The target was the regulatory protein AsnC.

Target sequence: MDDLDVRLIDLFSTEPRIGVLEASRRLGVARGTVQARLDKLVERGVVTGWGPHLSPAALGYPVTAFLTLEIRQDAGTRPEDARAGGASGHDVVGEHLARIPEVLEAHTITGAGDLFARVVAGSNADLQRVIDRVLAHPAITRSSTVIALATQVGYRALPLVRAAAT

Starting minibinder sequence: HSPRYSITIRVRLGPDGVSARIDHERSVSHRSDEEAFARALDAVQDYHAAIRSGDPEARERAADVLRALARRVRESGSDISIEVIED

Backbone model:
């Protein structure tokens, strides 16, 4: 990723409604070059989307919590788990979590614990409902939850663009 | 078929901070005390806010809520337990 790619990503990140024509003027390159670079960034998977950034808190979900989930060792080998389409217990539970809008991300993790999830809720009372939905899958045996008291750094990827530039 | 869980909220109160961990474990019988759960987490957040604002009276009020909730759920035999450790 070269200096033009970095400048292009910065420009479209800060002015997401800028058109290709105005971007080409700002960057000092041909319009065709801008479009080709954007297309290549998408094709390479560097740019994953063009949608607006959203605030869970402004959408009515100000509570953030982090869950560690424990899964039965035989979760992926039971007939009902196999019919859910998962190859492993982690995949079966992952599909369950993906259906819950309040689960913003989930990961299979190393060490103790089997899955880690970031969840949001409308209140601490609502958090209990969200946890109950998460834990509804029979393969989940225990969970441990911590709540975020303050967000020190929100999710972001833009600083990586400058670090990746040579 | 609603899932059944026992819930333990472990709270650590300190002069410079607060931590809480909520553990759910499968249980054969229970009904969650939604009021105690929500009030405990509200009090943890209030404790944190009181530290941030330098308000020791608000901090002590939040600690009192947690102590009272822990005592109430223990005495009632609830499927939720609240453990408060103070530094």
């Amino acid at each position: 990723m070269d200096d033009l790619d970095v400048r292009l990503i910065d420009l479209f990140s800060t002015e997401p409604r800028i058109g290709v024509l105005e971007a080409s003027r700002r960057l000092g390159v041909a319009r065709g070059t801008v479009q080709a670079r954007l297309d290549k960034l998408v094709e390479r998977g560097v740019v994953t989307g063009w949608g607006p950034h959203l605030s869970p808190a402004a959408l009515g979900y100000p509570v953030t919590a982090f869950l560690t989930l424990e899964i039965r060792q035989d979760a992926g080998t039971r007939p009902e788990d196999a019919r859910a389409g998962g190859a492993s217990g982690h995949d079966v539970v992952g599909e369950h979590l993906a259906r819950i809008p309040e689960v913003l991300e989930a990961h299979t993790i190393t060490g103790a614990g089997d899955l880690f999830a970031r969840v949001v809720a409308g209140s601490n009372a609502d958090l209990q409902r969200v946890i109950d939905r998460v834990l509804a899958h029979p393969a989940i045996t225990r969970s441990s939850t911590v709540i975020a008291l303050a967000t020190q750094v929100g999710y972001r990827a833009l600083p990586l663009v400058r670090a990746a530039a040579t | 078929h609603s899932p059944r869980y026992s819930i333990t909220i472990r709270v650590r109160l300190g002069p410079d901070g607060v931590s809480a961990r909520i553990d759910h474990e499968r249980s054969v019988s229970h009904r969650s005390d939604e009021e105690a759960f929500a009030r405990a987490l509200d009090a943890v957040q209030d404790y944190h806010a009181a530290i941030r604002s330098g308000d020791p009276e608000a901090r002590e009020r939040a600690a009192d809520v947690l102590r009272a909730l822990a005592r109430r759920v223990r005495e009632s035999g609830s499927d939720i337990s609240i453990e408060v450790i103070e530094d």

All structures and binding effects described here were computed, and none was measured.

The first variant, L41Y, was predicted to bind much more weakly than the starting design, which served as the baseline. Leu41, in the binder's first helix, had rested against the target's Asn124 and Ile147. With tyrosine there, the binder could not be placed reliably on the target. A likely reading is that a site suited to leucine had no room for a longer, rigid ring with a polar tip. Leucine stayed.

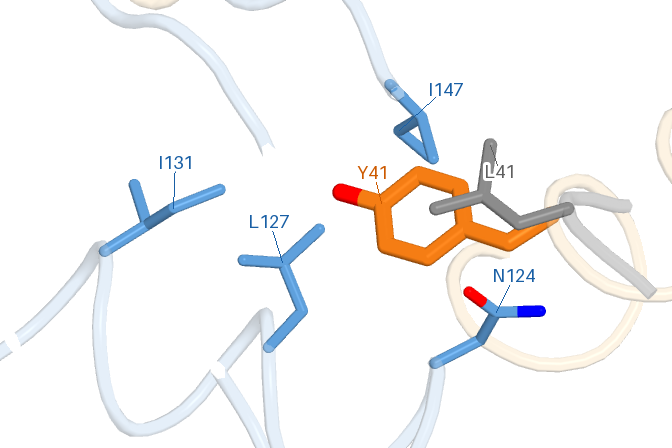
L41Y, with the old side chain in gray, the new one in orange, and target residues Asn124, Leu127, Ile131 and Ile147 in blue. Dashes in these pictures mark polar contacts in a single prediction; the text counts only contacts that most of the models share.

Predicted affinity fell with E34L, near the start of the same helix. Both glutamate and leucine lay against the target's Gln128. Elsewhere, the target's Ile147 gained contact with binder Ile22 and lost it with binder Gln45. A branched hydrocarbon may be a poor neighbor for a polar amide, but the contacts gave no clear explanation. The swap was dropped.

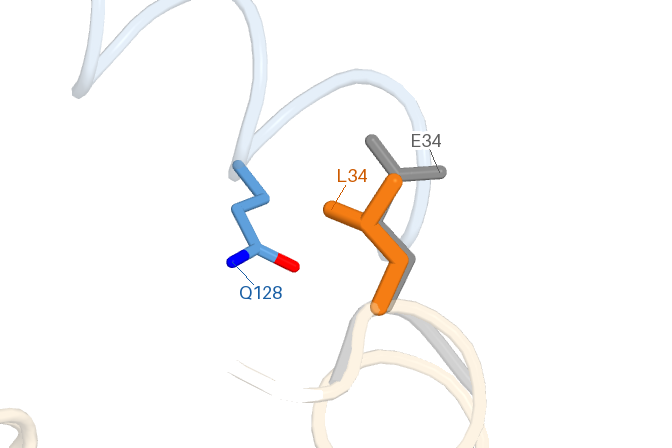
E34L beside the target's Gln128.

H24Y, in the binder's second strand, was expected to hurt binding. His24 had nestled against the target's Ile131 and Leu135 while its backbone hydrogen-bonded to that of Ser143, as paired strands do. Tyrosine preserved all of this, although binder Gln45 again lost touch with the target's Ile147. The larger ring may have fitted less comfortably among the same neighbors, and histidine was retained.

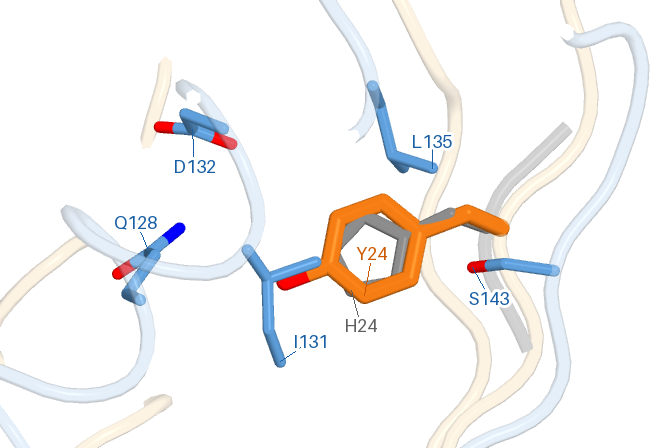
H24Y among target residues Gln128, Ile131, Asp132, Leu135 and Ser143.

The double swap D23G/R26M was disfavored by the calculation and was not kept. On the binder's second strand, Asp23 had hydrogen-bonded to the target's Ser144, while Arg26 had bonded to the backbone of target Ile140 and leaned on Thr141. The variant had no dependable bound structure. Glycine tends to loosen a strand, and methionine cannot donate arginine's side-chain hydrogen bonds, so either swap or both could have been responsible.

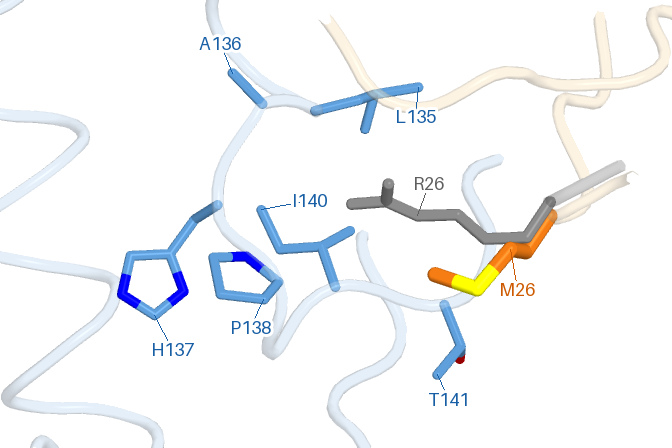
R26M with target residues Leu135, Ala136, His137, Pro138, Ile140 and Thr141.

D33S was predicted to be neutral. Neither aspartate nor serine at this binder loop position made lasting contact with the target, so removing the charge apparently cost the interface nothing. The starting design remained the baseline.

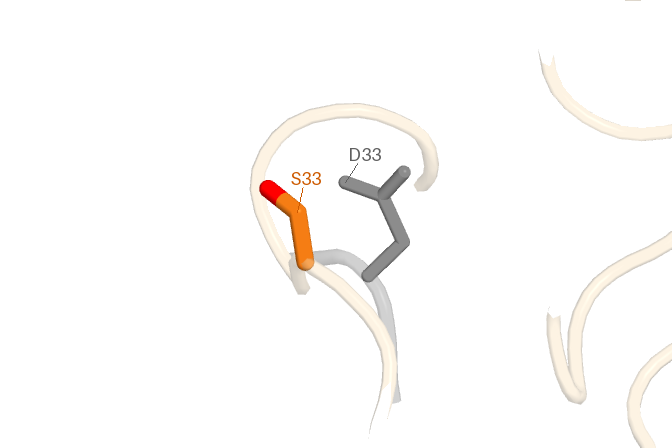
D33S, with no target residue near enough to be drawn.

Predicted affinity held about level with D87E, at the binder's C-terminus, and the swap was not adopted. Neither acid engaged the target steadily. The target's Ile147 traded binder Gln45 for Ile22, just as with E34L, which suggests that this exchange alone did not explain that earlier loss.

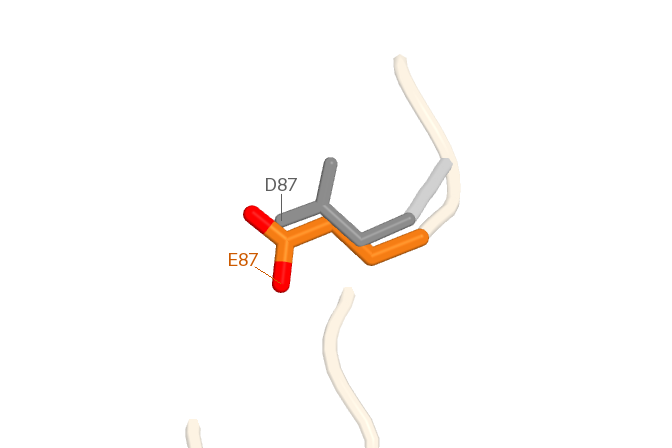
D87E, with no target residue within drawing range.

The S32R variant was predicted to bind more tightly. Ser32, in the loop before the binder's first helix, had hydrogen-bonded to the target's Gln128. Arginine instead formed a salt bridge with Asp132 on the same target helix. Its length and positive charge probably let it use an acidic partner that serine could not reach. This variant became the baseline.

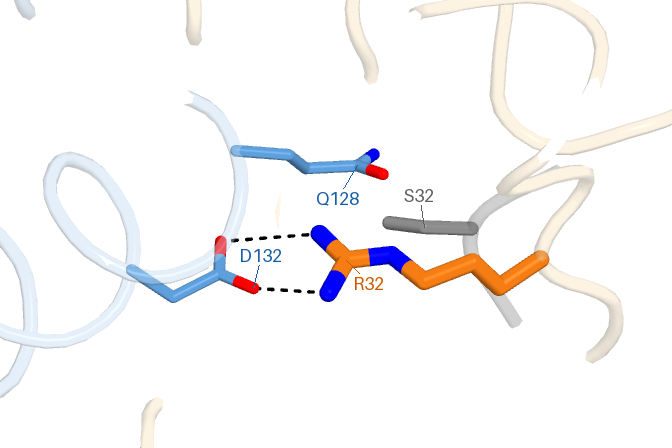
S32R with the target's Gln128 and Asp132.

With I22N/R26Y, predicted affinity fell sharply. Binder Ile22 had paired its backbone with the target's Thr145 and laid its side chain against Thr145 and Ile147. Binder Arg26, in this baseline, had hydrogen-bonded to the backbones of target Pro138 and Ile140 and touched Thr141. No trustworthy placement emerged for the variant. Asparagine is more polar and less suited to strands than isoleucine, and tyrosine cannot mimic arginine's spread of donors, but the two effects could not be separated. Both swaps were discarded.

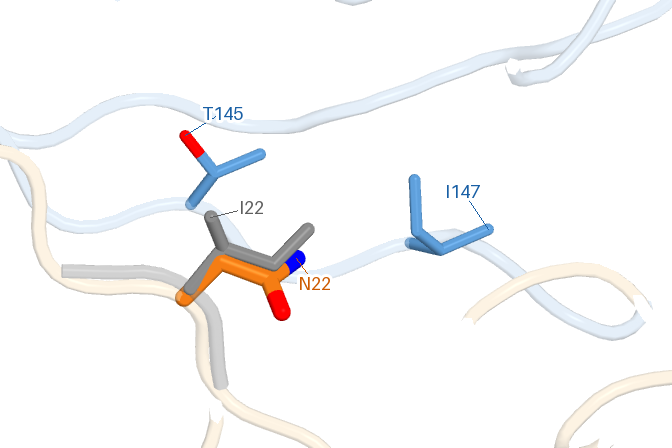
I22N next to the target's Thr145 and Ile147.

D23N left predicted affinity essentially unchanged. Asparagine kept the hydrogen bond to the target's Ser144, and binder Arg21 also formed one to that serine. The negative charge at position 23 therefore seemed dispensable. The baseline kept its aspartate.

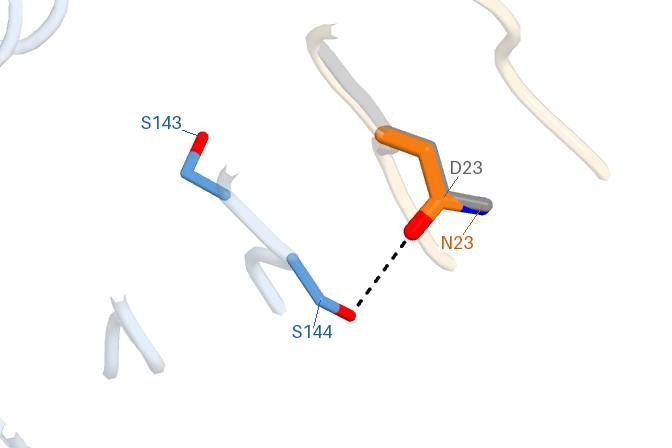
D23N alongside target residues Ser143 and Ser144.

F37W/L41F was predicted to be strongly deleterious. In the binder's first helix, Phe37 had lain against the target's Gln128, and Leu41 against Asn124 and Ile147. Once both were enlarged, the bound arrangement became uncertain. Crowding would fit both this result and L41Y, since each put an aromatic ring at position 41, although the tryptophan may also have contributed. Neither swap was carried forward.

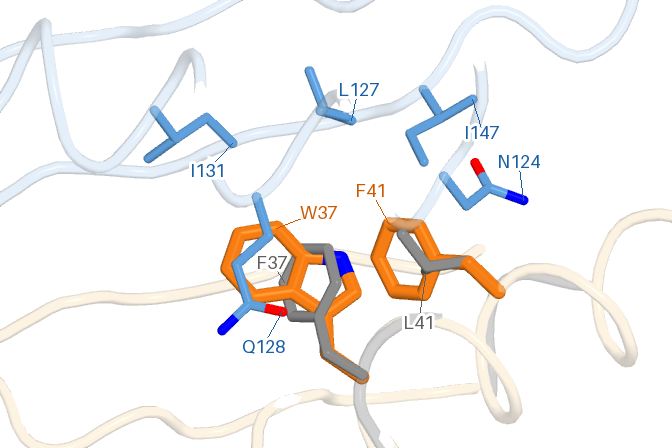
F37W/L41F facing target residues Asn124, Leu127, Gln128, Ile131 and Ile147.

The R32E variant was predicted to bind more weakly than the baseline. The salt bridge from binder Arg32 to the target's Asp132 disappeared, and glutamate found no steady partner. An acid would tend to be repelled by that aspartate, so the reversal supported the inference that positive charge mattered here. Arginine stayed.

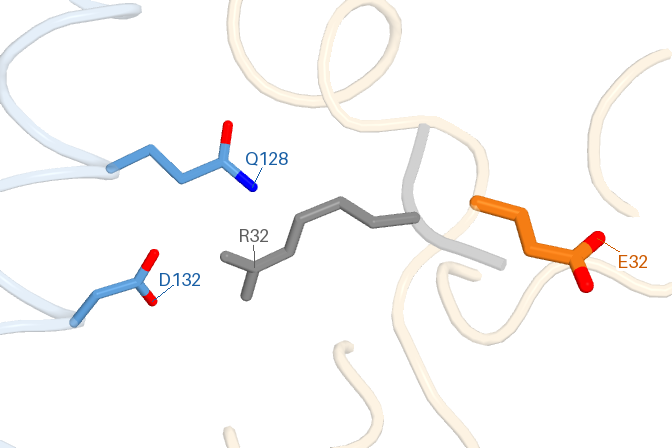
R32E with the target's Gln128 and Asp132.

Y5M, in the binder's first strand, was expected to hurt binding severely and was set aside. Tyr5 had pressed against the target's Leu135 and hydrogen-bonded to the backbones of Leu135 and Ile140. Methionine kept the nonpolar contact but lost the hydrogen bonds. Hydrophobicity alone thus seemed insufficient: tyrosine's rigid ring probably also served to hold its hydroxyl against the target's main chain.

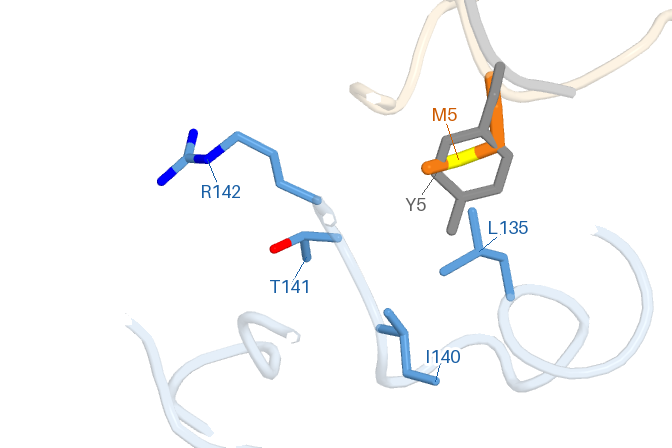
Y5M near target residues Leu135, Ile140, Thr141 and Arg142.

Predicted affinity rose with S6A, one position along the same strand. Neither serine nor alanine touched the target consistently, so the contacts did not explain the gain. An effect on the binder's own fold is one possibility. Ala6 joined Arg32 in the baseline.

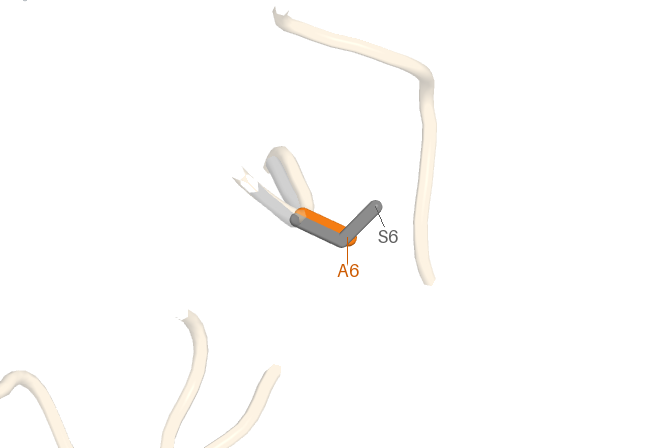
S6A, with no target residue close enough to appear.

E34P/I80L was favored by the calculation. At binder position 34, glutamate in this baseline only grazed the target's Gln128, and proline did the same. Position 80, in the binder's third strand, had no steady target contact before or after. Proline can suit the start of a helix, and leucine might have adjusted internal packing, but both ideas are conjecture and neither swap was tested alone. Both entered the baseline.

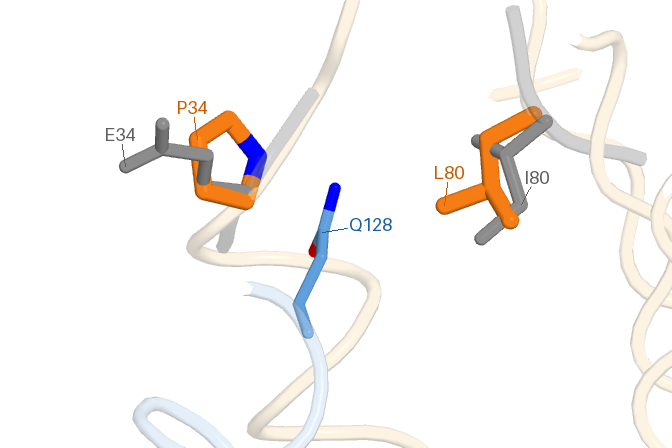
E34P/I80L, with the target's Gln128.

D23L/R72Q was predicted to bind about as tightly as the baseline and was not adopted. Binder Leu23 lay against the target's Ser144 where aspartate had hydrogen-bonded, and binder Arg21 gained a hydrogen bond to that serine, perhaps compensating. Neither arginine nor glutamine at position 72, in the binder's second helix, held any lasting contact with the target.

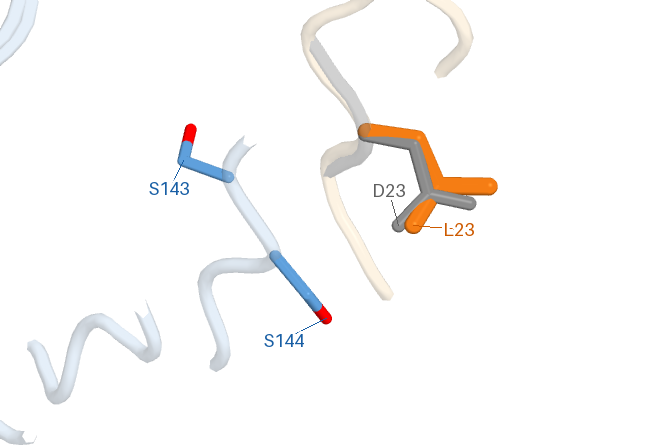
D23L beside the target's Ser143 and Ser144.

The best design overall carried S6A/S32R/E34P/I80L. It was predicted to bind much more tightly than the starting design, and its interface was modelled with confidence.

Final sequence: HSPRYAITIRVRLGPDGVSARIDHERSVSHRRDPEAFARALDAVQDYHAAIRSGDPEARERAADVLRALARRVRESGSDLSIEVIED

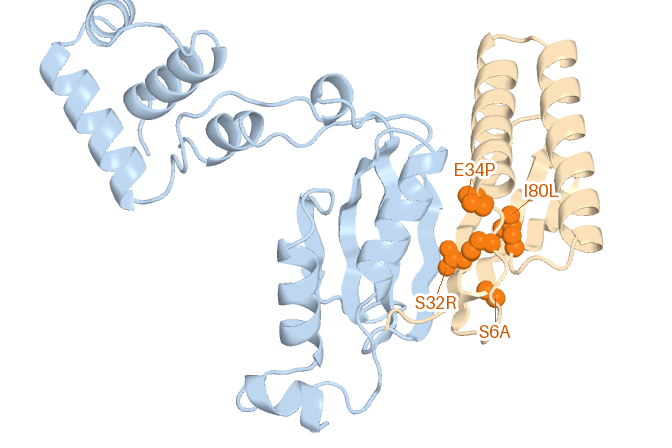
The whole final complex, with the target in pale blue, the binder in pale orange, and the side chains that differ from the start as orange spheres.

For this target, the predictions favored a binder that paired a strand with the target's Ser143 and Thr145, through the backbones of binder His24 and Ile22. Their side chains also made contact, and histidine was preferred over tyrosine against the target's Ile131 and Leu135. Binder Tyr5 and Arg26 supplied side-chain hydrogen bonds to the target backbone around Ile140, with the clearest evidence for tyrosine, which was replaced on its own. Binder position 23 was more permissive, accepting asparagine and, in a double swap, leucine.

Along the binder's first helix, the favored design kept Phe37 against the target's Gln128 and a medium-sized aliphatic residue, Leu41, against Asn124 and Ile147. The polar Asp42 and Gln45 of the binder hydrogen-bonded to Asn124, though neither was varied. In the preceding loop, the calculations preferred a long, positive side chain at position 32, opposite the target's Asp132. They also favored binder Ala6 and the Pro34/Leu80 pair, for reasons the contacts did not reveal.

The predictions argued against an aromatic ring at binder position 41, an acid at 32, leucine at 34 and methionine at 5. They also disfavored the double swaps that removed Arg26 while putting glycine at 23 or asparagine at 22 in the pairing strand.